# Designing a minibinder against a hemerythrin-like protein

A binding site that mixes oily and charged side chains poses an awkward chemical problem. Burying the oily ones is favorable, but any charge buried along with them loses its water and needs a partner in return. The hemerythrin-like domain-containing protein of Magnetovibrio blakemorei offers such a site: a mostly helical surface with aromatic and aliphatic residues set among aspartates, lysines and a glutamate.

Target sequence: MKVGHKVIDYDHQMLFNIANDLHHTVNAQGPDAIGKSLERLVQYIETHFAREEDLFSNTDYPNAEKHKKNHRDIENLVHDFSAAFASDPQSVDMEKLLGFLKEWLVKHIGQLDKGYIPYVIKAEKKLTYGHG

Starting minibinder, 76 residues: MPGLSKEEKLALLFQKRKDIKERFGRMKKIPEYFLDNAGDDEDARKMYKDFIEYIDSAYDKAMKHVNEEIREVEAQ

Modelled complex:
């Protein structure tokens, strides 16, 4: 699943790799290891979203605010699940959570992330072309 | 903490219960939004419905547990 930006495409691949890795090992590890892996996933999600927002905030991308809101909503969701897991690991069905996150990521990339890329490319061309 | 009264323990549990209600309410908003906007994508609709059902089940279990904790403190 590619949007045509090298750094962002790498982030997406790493997010899928981290989520798949956790998904495949959830039944083989204890709660402490699962909790640490979930925290790493949350931190990577936040870092990735910050990179996307840095890219599109200096462009004419019309859906920037809606896109940021989508990022905040998913961050709040994963924070709430991480907190629930820390409080009571048995209360969190990791297979359901990770399945949802992977499906969400596919849809988000295809529907929103691809939408801002043309605006980022356009802004980069203006900088390069304008200098000659 | 040594010295917590029955009333202080109950106040903490009541806050915990309130936090559970608010947290699970927030957790449902995203999959509910995606379900409302899924259109004819039957596989996505099923996945979002299944995730919402899971969240509802997890909420019921969390509420059952905290209400049990409250009853135990009240019985002391």
């Amino acid at each position: 699943m590619k949007v045509g930006h090298k750094v962002i495409d790498y982030d997406h691949q790493m997010l899928f790799n981290i989520a798949n890795d956790l998904h495949h090992t959830v039944n083989a590890q204890g709660p402490d290891a699962i909790g640490k892996s979930l925290e790493r996933l949350v931190q990577y999600i936040e870092t990735h979203f910050a990179r996307e927002e840095d890219l599109f905030s200096n462009t004419d991308y019309p859906n920037a605010e809606k896109h940021k809101k989508n990022h905040r909503d998913i961050e709040n969701l994963v924070h709430d699940f991480s907190a629930a897991f820390a409080s009571d690991p048995q209360s969190v069905d990791m297979e359901k959570l990770l399945g949802f996150l992977k499906e969400w990521l596919v849809k988000h990339i295809g529907q929103l992330d691809k939408g801002y890329i043309p605006y980022v490319i356009k802004a980069e061309k203006k900088l390069t072309y304008g200098h000659g | 903490m040594p010295g917590l009264s029955k009333e202080e323990k109950l106040a903490l549990l009541f806050q915990k219960r309130k936090d559970i209600k608010e947290r699970f309410g927030r957790m449902k908003k995203i999959p509910e939004y995606f379900l409302d906007n899924a259109g004819d994508d039957e596989d996505a609709r099923k996945m979002y419905k299944d995730f919402i059902e899971y969240i509802d089940s997890a909420y019921d279990k969390a509420m059952k547990h905290v209400n049990e904790e409250i009853r135990e403190v009240e019985a002391q």

All structures and binding outcomes here are computational estimates, and none has been measured.

The binder meets the site with two helices and the loop between them. From its first helix, Met27, Ile30 and Phe34 cover hydrophobic target residues, while Arg26 pairs with the target's Asp80. The second helix contributes Met47, Tyr48, Phe51, Tyr54 and Ile55. Each step mutates the best design so far and is judged against it. Residues named below belong to the binder if numbered up to 65, and to the target from 69 onward.

## Step 1: F51R

F51R comes out behind the starting design in the prediction. The binder's Phe51, on the second helix, rests against the target's Phe81, Leu97, Phe100 and Lys96. With arginine there, the binder cannot be placed reliably. A likely reason is that a positive charge is costly among oily side chains, especially beside a lysine.

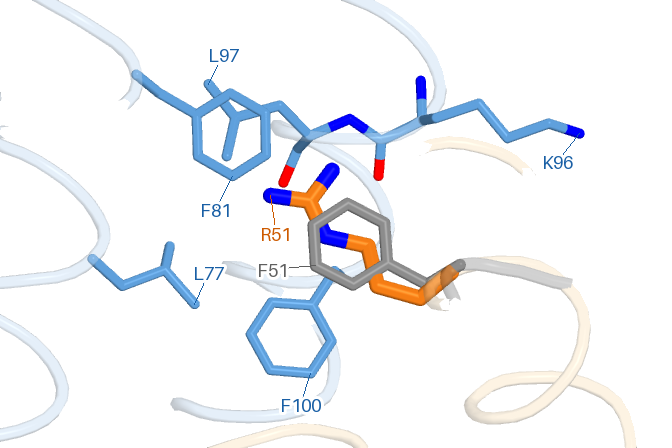
F51R laid onto the earlier pose near Phe81, Leu97 and Phe100, with the old side chain gray, the new one orange and target residues blue. Dashes in these pictures mark polar contacts in a single prediction; some don't hold up in repeat predictions, and the text doesn't count them.

## Step 2: F51Y

Predicted binding is also reduced by F51Y. Tyrosine keeps the ring that lies against the target's Phe81, Leu97 and Phe100, yet the modelled complex becomes uncertain. The added hydroxyl may lack either room or a hydrogen-bond partner.

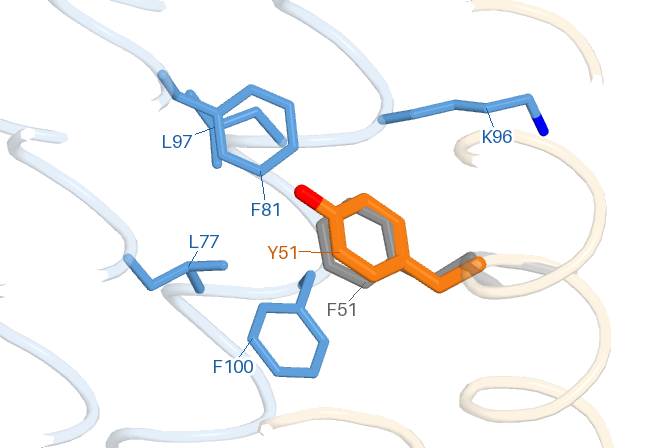
F51Y beside the target's Phe81, Leu97 and Phe100.

## Step 3: I30L and F51T

Together, I30L and F51T fall behind in the prediction, with no dependable binding geometry. Ile30, on the first helix, originally touches the target's Asp73, Ile74, Leu77 and Phe100. Leucine changes the branching there, while threonine replaces the ring at 51 with something small and polar. Either could loosen the fit.

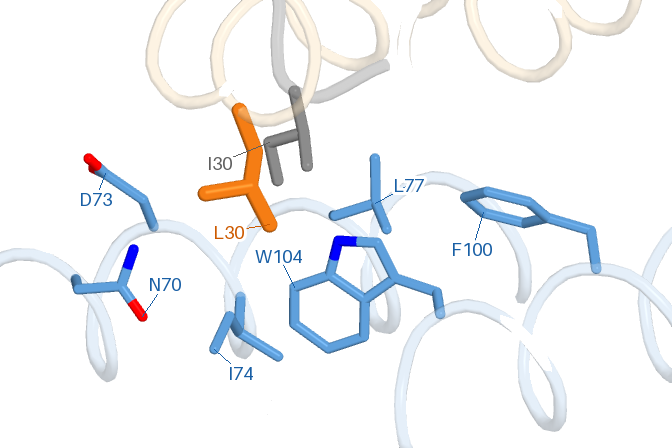
I30L among the target's Asp73, Ile74, Leu77 and Phe100.

## Step 4: D50Q and Y54W

With D50Q and Y54W, predicted binding is reduced. On the second helix, Asp50 only grazes the target's Lys96, whereas Tyr54 lies against Phe81, Asp93 and Lys96 and hydrogen-bonds to the backbone of Asp93. Tryptophan is bulkier and lacks tyrosine's hydroxyl, and glutamine removes a negative charge near the lysine. The variant's placement is too uncertain to show what goes missing.

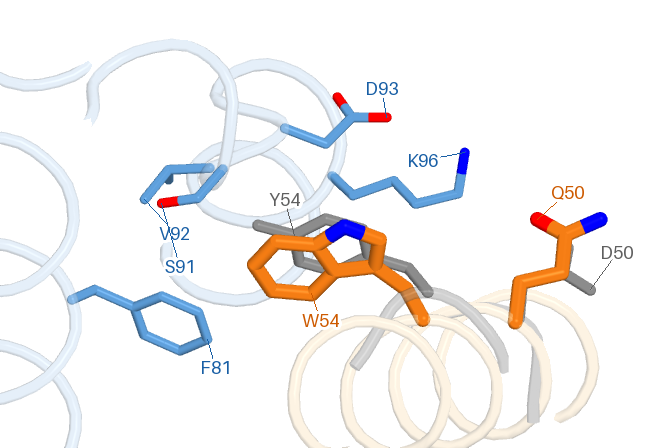
Y54W and D50Q near the target's Phe81, Asp93 and Lys96.

## Step 5: F51S and Y54E

The pair F51S and Y54E comes out behind in the prediction, again without a trustworthy arrangement. Both rings that met the target's Phe81 are gone, and glutamate brings a negative charge toward Asp93. Lost packing and charge repulsion are both plausible causes.

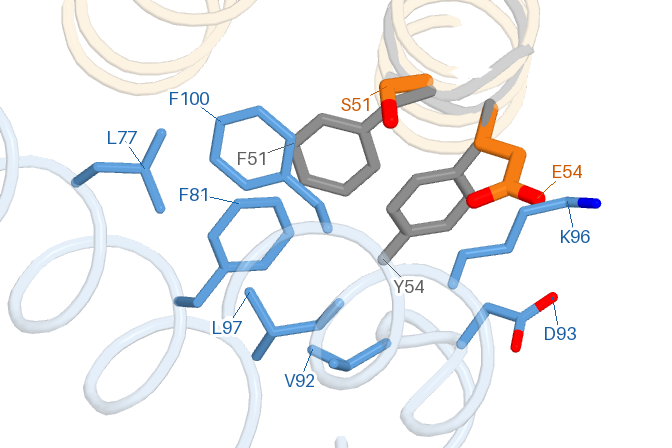
F51S and Y54E laid onto the earlier pose near the target's Phe81, Asp93, Leu97 and Phe100.

## Step 6: F34W and A44G

F34W with A44G comes out far ahead in the prediction. Where Phe34 on the first helix met only the target's Trp104, Trp34 also reaches Asp73, Leu77 and Phe100. On the second helix, Ala44 brushed Glu103 and Lys107, and Gly44 brushes just the lysine.

Elsewhere, the binder's Arg23 gains contact with Ala83 and Ala84, and Phe24 with Ala84, while Pro31 and Tyr48 leave Phe100 and Phe51 leaves Lys96. The larger ring is a tempting explanation, but this step cannot separate the mutations. Both are carried forward in the best design so far.

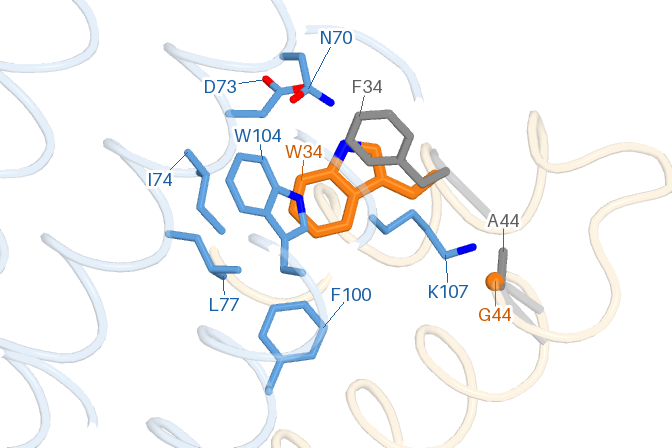
F34W and A44G near the target's Leu77, Phe100, Trp104 and Lys107, with the old binder laid onto the new pose.

## Step 7: I55L

I55L sharply reduces predicted binding. Leucine touches the target's Phe81 from the second helix, just as isoleucine did, but the binder shifts, and Arg23 and Phe24 lose their new alanine contacts. Since the two side chains are isomers, shape seems to matter here beyond simple oiliness.

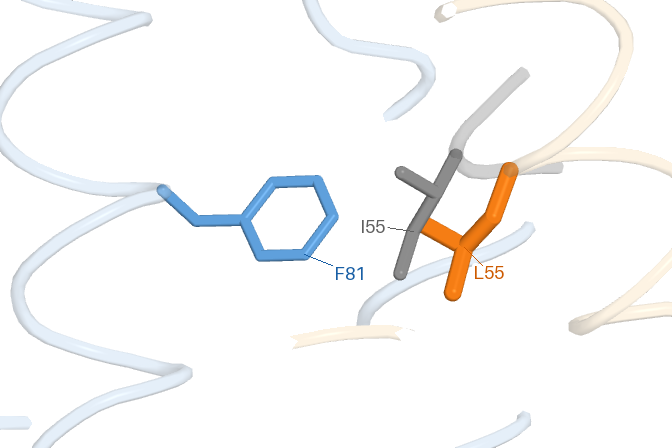
I55L next to the target's Phe81.

## Step 8: F24M and I55Y

Combining F24M and I55Y puts the design far behind in the prediction. Phe24 had covered the target's Ala84 and Ile55 its Phe81, and the variant has no convincing placement. Methionine trades a rigid ring for a flexible chain, and tyrosine may crowd position 55, but their effects cannot be told apart here.

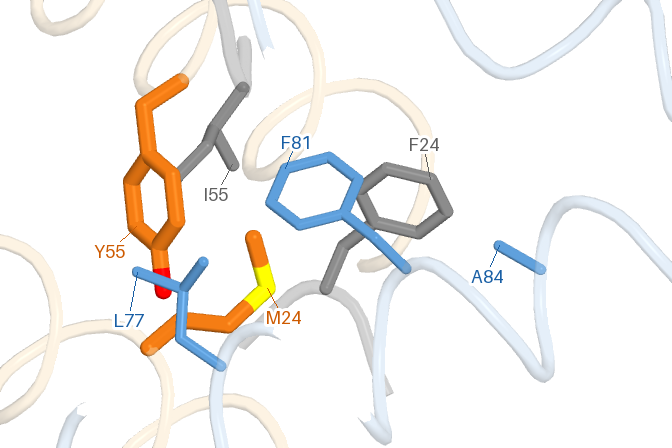
I55Y and F24M near the target's Leu77, Phe81 and Ala84.

## Step 9: F51K

Predicted binding drops steeply with F51K. In the best design so far, Phe51 nestles among the target's Leu77, Phe81, Leu97 and Phe100, and with lysine the model finds no reliable fit. Every replacement tried here adds polarity or charge, which suggests that this pocket prefers a wholly nonpolar side chain.

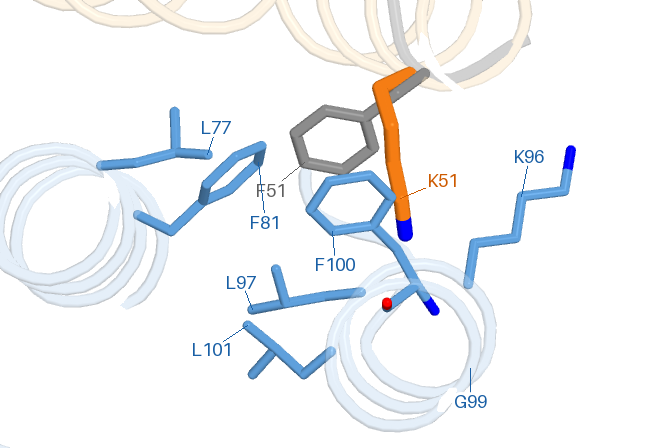
F51K laid onto the earlier pose among the target's Leu77, Phe81, Leu97 and Phe100.

## Step 10: D43Q and M47P

D43Q and M47P together land far behind in the prediction. Asp43, on the second helix, had only skimmed the target's Lys107, and Gln43 makes no lasting contact. Met47 stretched across Phe100, Glu103, Trp104 and Lys107, of which proline keeps only Glu103.

The binder shifts, with Ile30 and Pro31 gaining Phe100 as the alanine contacts disappear. Proline is the likelier culprit, being short and disruptive to helices, though it is not tested alone.

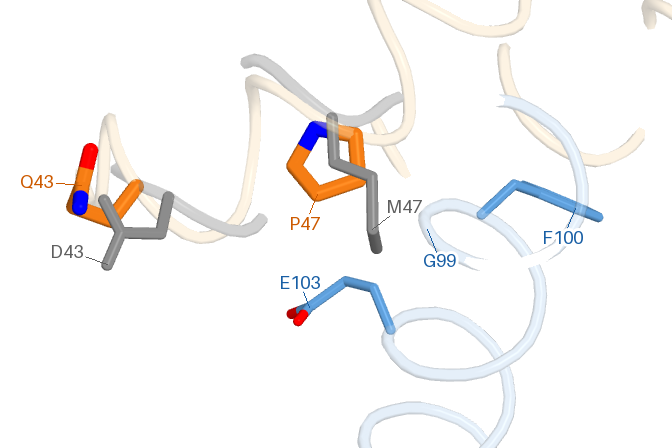
M47P and D43Q near the target's Phe100 and Glu103, with the old binder laid onto the new pose.

## Step 11: R26A

R26A causes a large reduction in predicted binding. Arg26 reaches from the first helix to form a salt bridge with the target's Asp80, while alanine holds no persistent contact. With nothing else mutated, this is good evidence that the charge pair matters in the model.

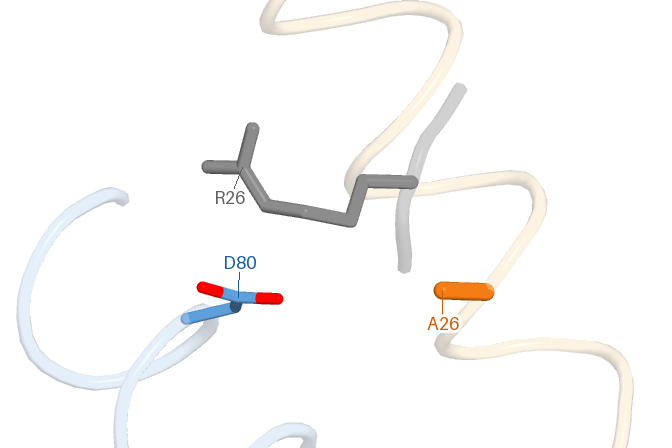
R26A opposite the target's Asp80.

## Step 12: W34F

Reverting with W34F leaves predicted binding essentially unchanged, and Trp34 stays. Phenylalanine keeps the target's Asp73 and Trp104, exchanging Leu77 and Phe100 for Asn70 and Ile74, while the binder's Tyr48 returns to Phe100.

This variant differs from the start only by A44G, so glycine appears sufficient for most of the gain in step 6. Losing a methyl group may let the binder settle differently, but the faint contacts of position 44 do not explain it.

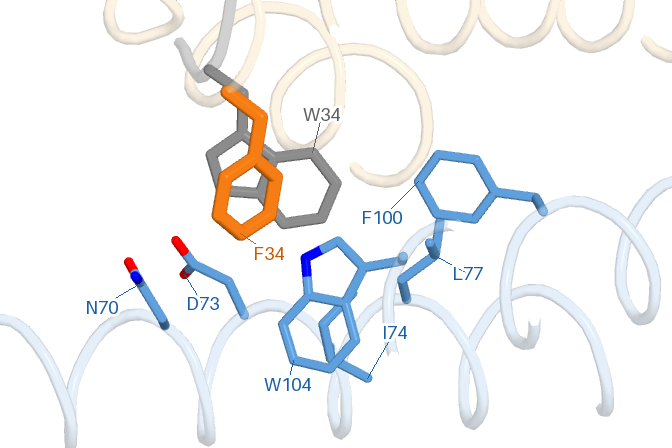
W34F among the target's Asn70, Asp73, Ile74 and Trp104.

## Step 13: R23L and P31R

The prediction hardly moves for R23L and P31R, and neither is kept. On the first helix, Leu23 covers the target's Asp80, Ala83 and Ala84 as arginine did, hinting that this position works through its carbon chain. Pro31 was only just in reach of Leu77, and Arg31 finds no regular partner. Ile30 and Trp34 lose some contacts, perhaps offset by Tyr48 meeting Phe100 and Trp104.

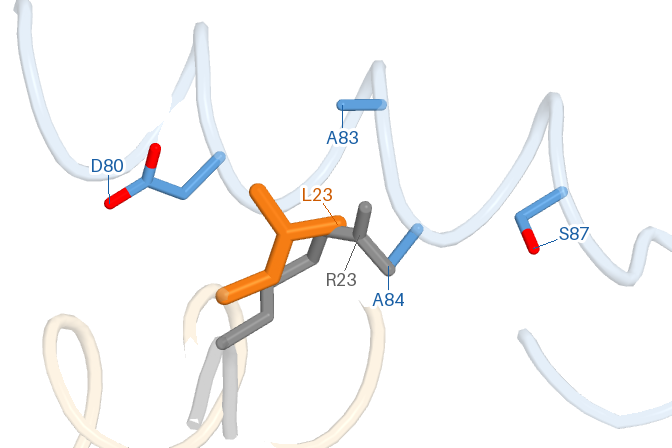
R23L beside the target's Asp80, Ala83 and Ala84.

## Step 14: D41Q

Predicted binding is about the same with D41Q, so Asp41 remains. This loop residue forms a salt bridge with the target's Lys107 and a hydrogen bond with Gln111. Neutral glutamine hydrogen-bonds to both, which suggests that a polar partner is enough here.

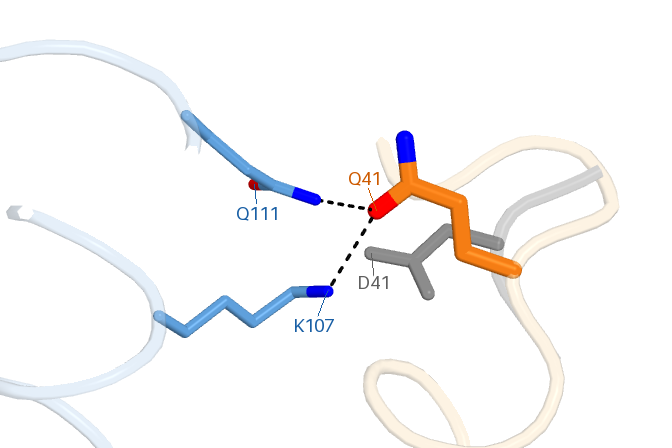
D41Q with the target's Lys107 and Gln111.

## Step 15: W34I

W34I comes out far behind in the prediction. Isoleucine retains the target's Phe100 but gives up Asp73, Leu77 and Trp104. Pro31 gains contacts, yet Phe24 leaves Ala84, Tyr33 leaves Lys69, and Asp41 loses Gln111 and approaches the like-charged Glu103. Since phenylalanine is tolerated, position 34 seems to need an aromatic ring that can reach Trp104.

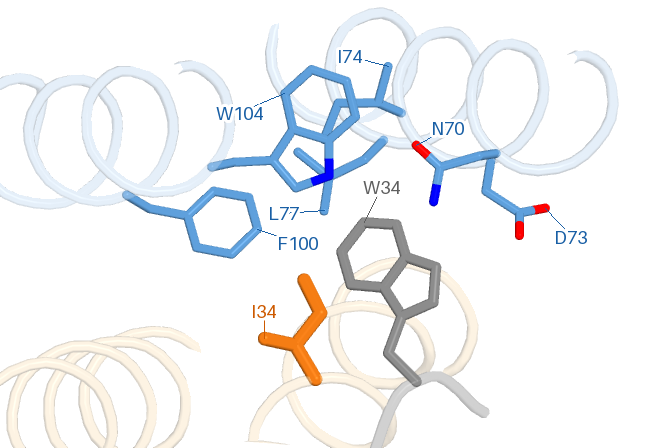
W34I near the target's Leu77, Phe100 and Trp104.

## Step 16: G44S and A62K

With G44S and A62K, predicted binding is greatly reduced. Both second-helix positions had been marginal contacts. Now Ser44 hydrogen-bonds to the target's Lys107, and Lys62 forms a salt bridge with Asp88 and leans on Ser91.

Meanwhile, the first helix loses contact with Lys69, Ala83 and Ala84. New polar bonds apparently cannot offset a poorer overall fit. A side chain at 44 may be responsible, although Lys62 cannot be ruled out.

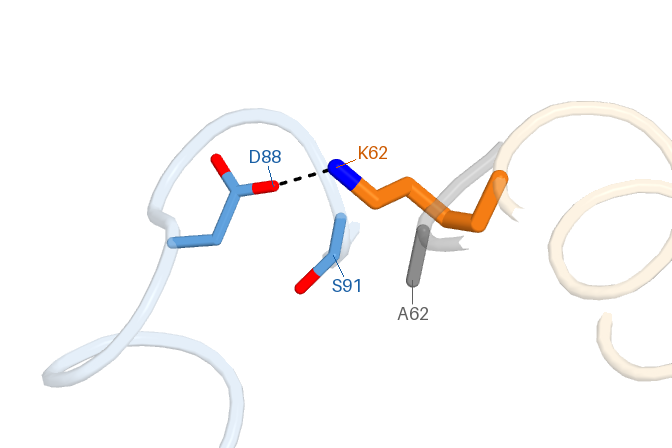
A62K beside the target's Asp88 and Ser91.

## Step 17: G44P and H65F

G44P paired with H65F falls far behind in the prediction. Pro44 lightly touches the target's Glu103 and Lys107 and may strain the helix. Farther along it, His65 had hydrogen-bonded to Asp88 and rested against Gln90, whereas phenylalanine cannot make that bond and has no stable contact. Links to Lys69, Ala84 and Gln111 also vanish, and either mutation could be the cause.

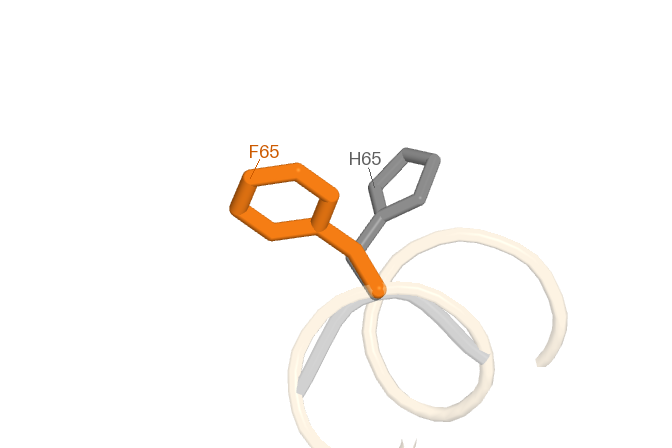
H65F with the old binder laid onto the new pose and no target residue close enough to be drawn.

## Step 18: A58S

Predicted binding is improved by A58S. Ala58, on the second helix, only skirted the target's Ser91, while serine forms a hydrogen bond to that residue's backbone. A small hydroxyl probably suits this spot because it can reach the target's loop without disturbing the fit. Ser58 joins Trp34 and Gly44 in the best design so far.

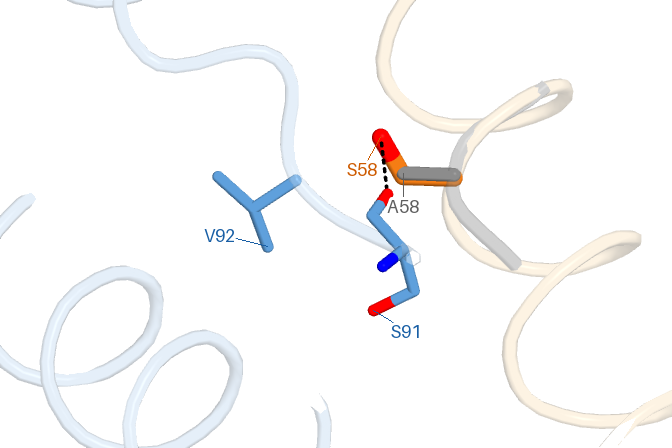
A58S next to the target's Ser91 and Val92.

## Step 19: I55Y

On its own, I55Y comes out behind in the prediction. Tyrosine keeps isoleucine's contact with the target's Phe81 and adds a hydrogen bond to Asp80, which also gains a salt bridge from Arg23. But Arg23 and Phe24 leave the target's alanines, as they did with leucine. Isoleucine's shape seems to support the seating of the first helix.

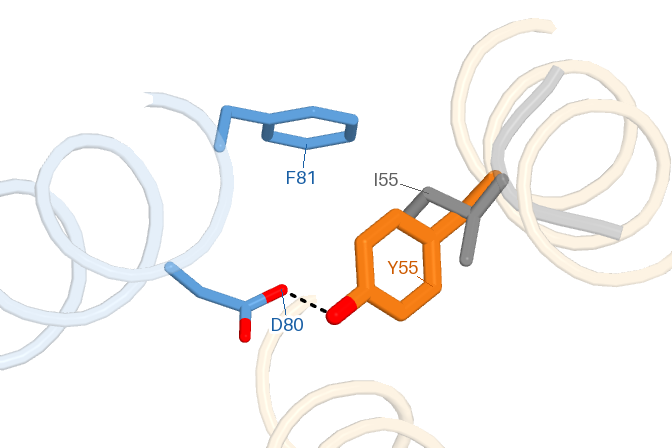
I55Y near the target's Asp80 and Phe81.

## The final design

The best design overall comes from step 18 and carries F34W, A44G and A58S. It is far ahead of the start in the prediction, and its interface is modelled with confidence.

Final sequence: MPGLSKEEKLALLFQKRKDIKERFGRMKKIPEYWLDNAGDDEDGRKMYKDFIEYIDSSYDKAMKHVNEEIREVEAQ

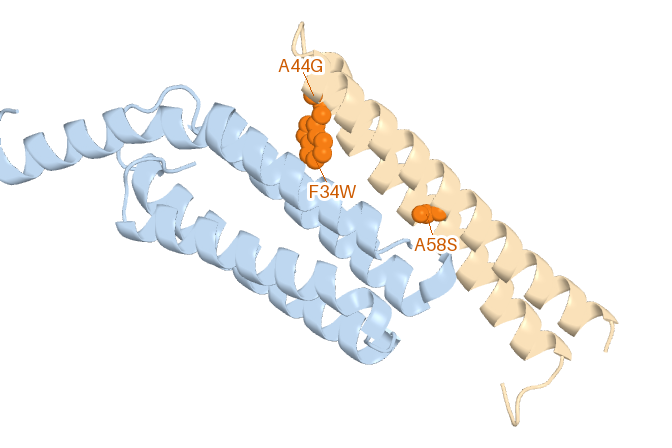
The final complex, with the target pale blue, the binder pale orange and side chains that differ from the start as orange spheres.

## What this target wants

The predictions favor a closely fitted nonpolar cover over the target's Leu77, Phe81, Leu97, Phe100 and Trp104. That means phenylalanine at binder position 51, isoleucine at 55, and tryptophan or phenylalanine at 34. Met27, Ile30, Met47 and Tyr54 complete the cover, though none is tested alone. Position 44 does best as glycine.

Around this center, the predictions favor arginine at 26 for the target's Asp80, serine at 58 for the backbone of Ser91, and a hydrogen-bonding side chain at 41, charged or neutral, for Lys107 and Gln111.

They argue against charge or a hydroxyl at 51, losing the ring at 34, reshaping 55 and, more tentatively, proline in the second helix. They also caution against extra polar bonds that come at the cost of contact with the target's Ala83 and Ala84.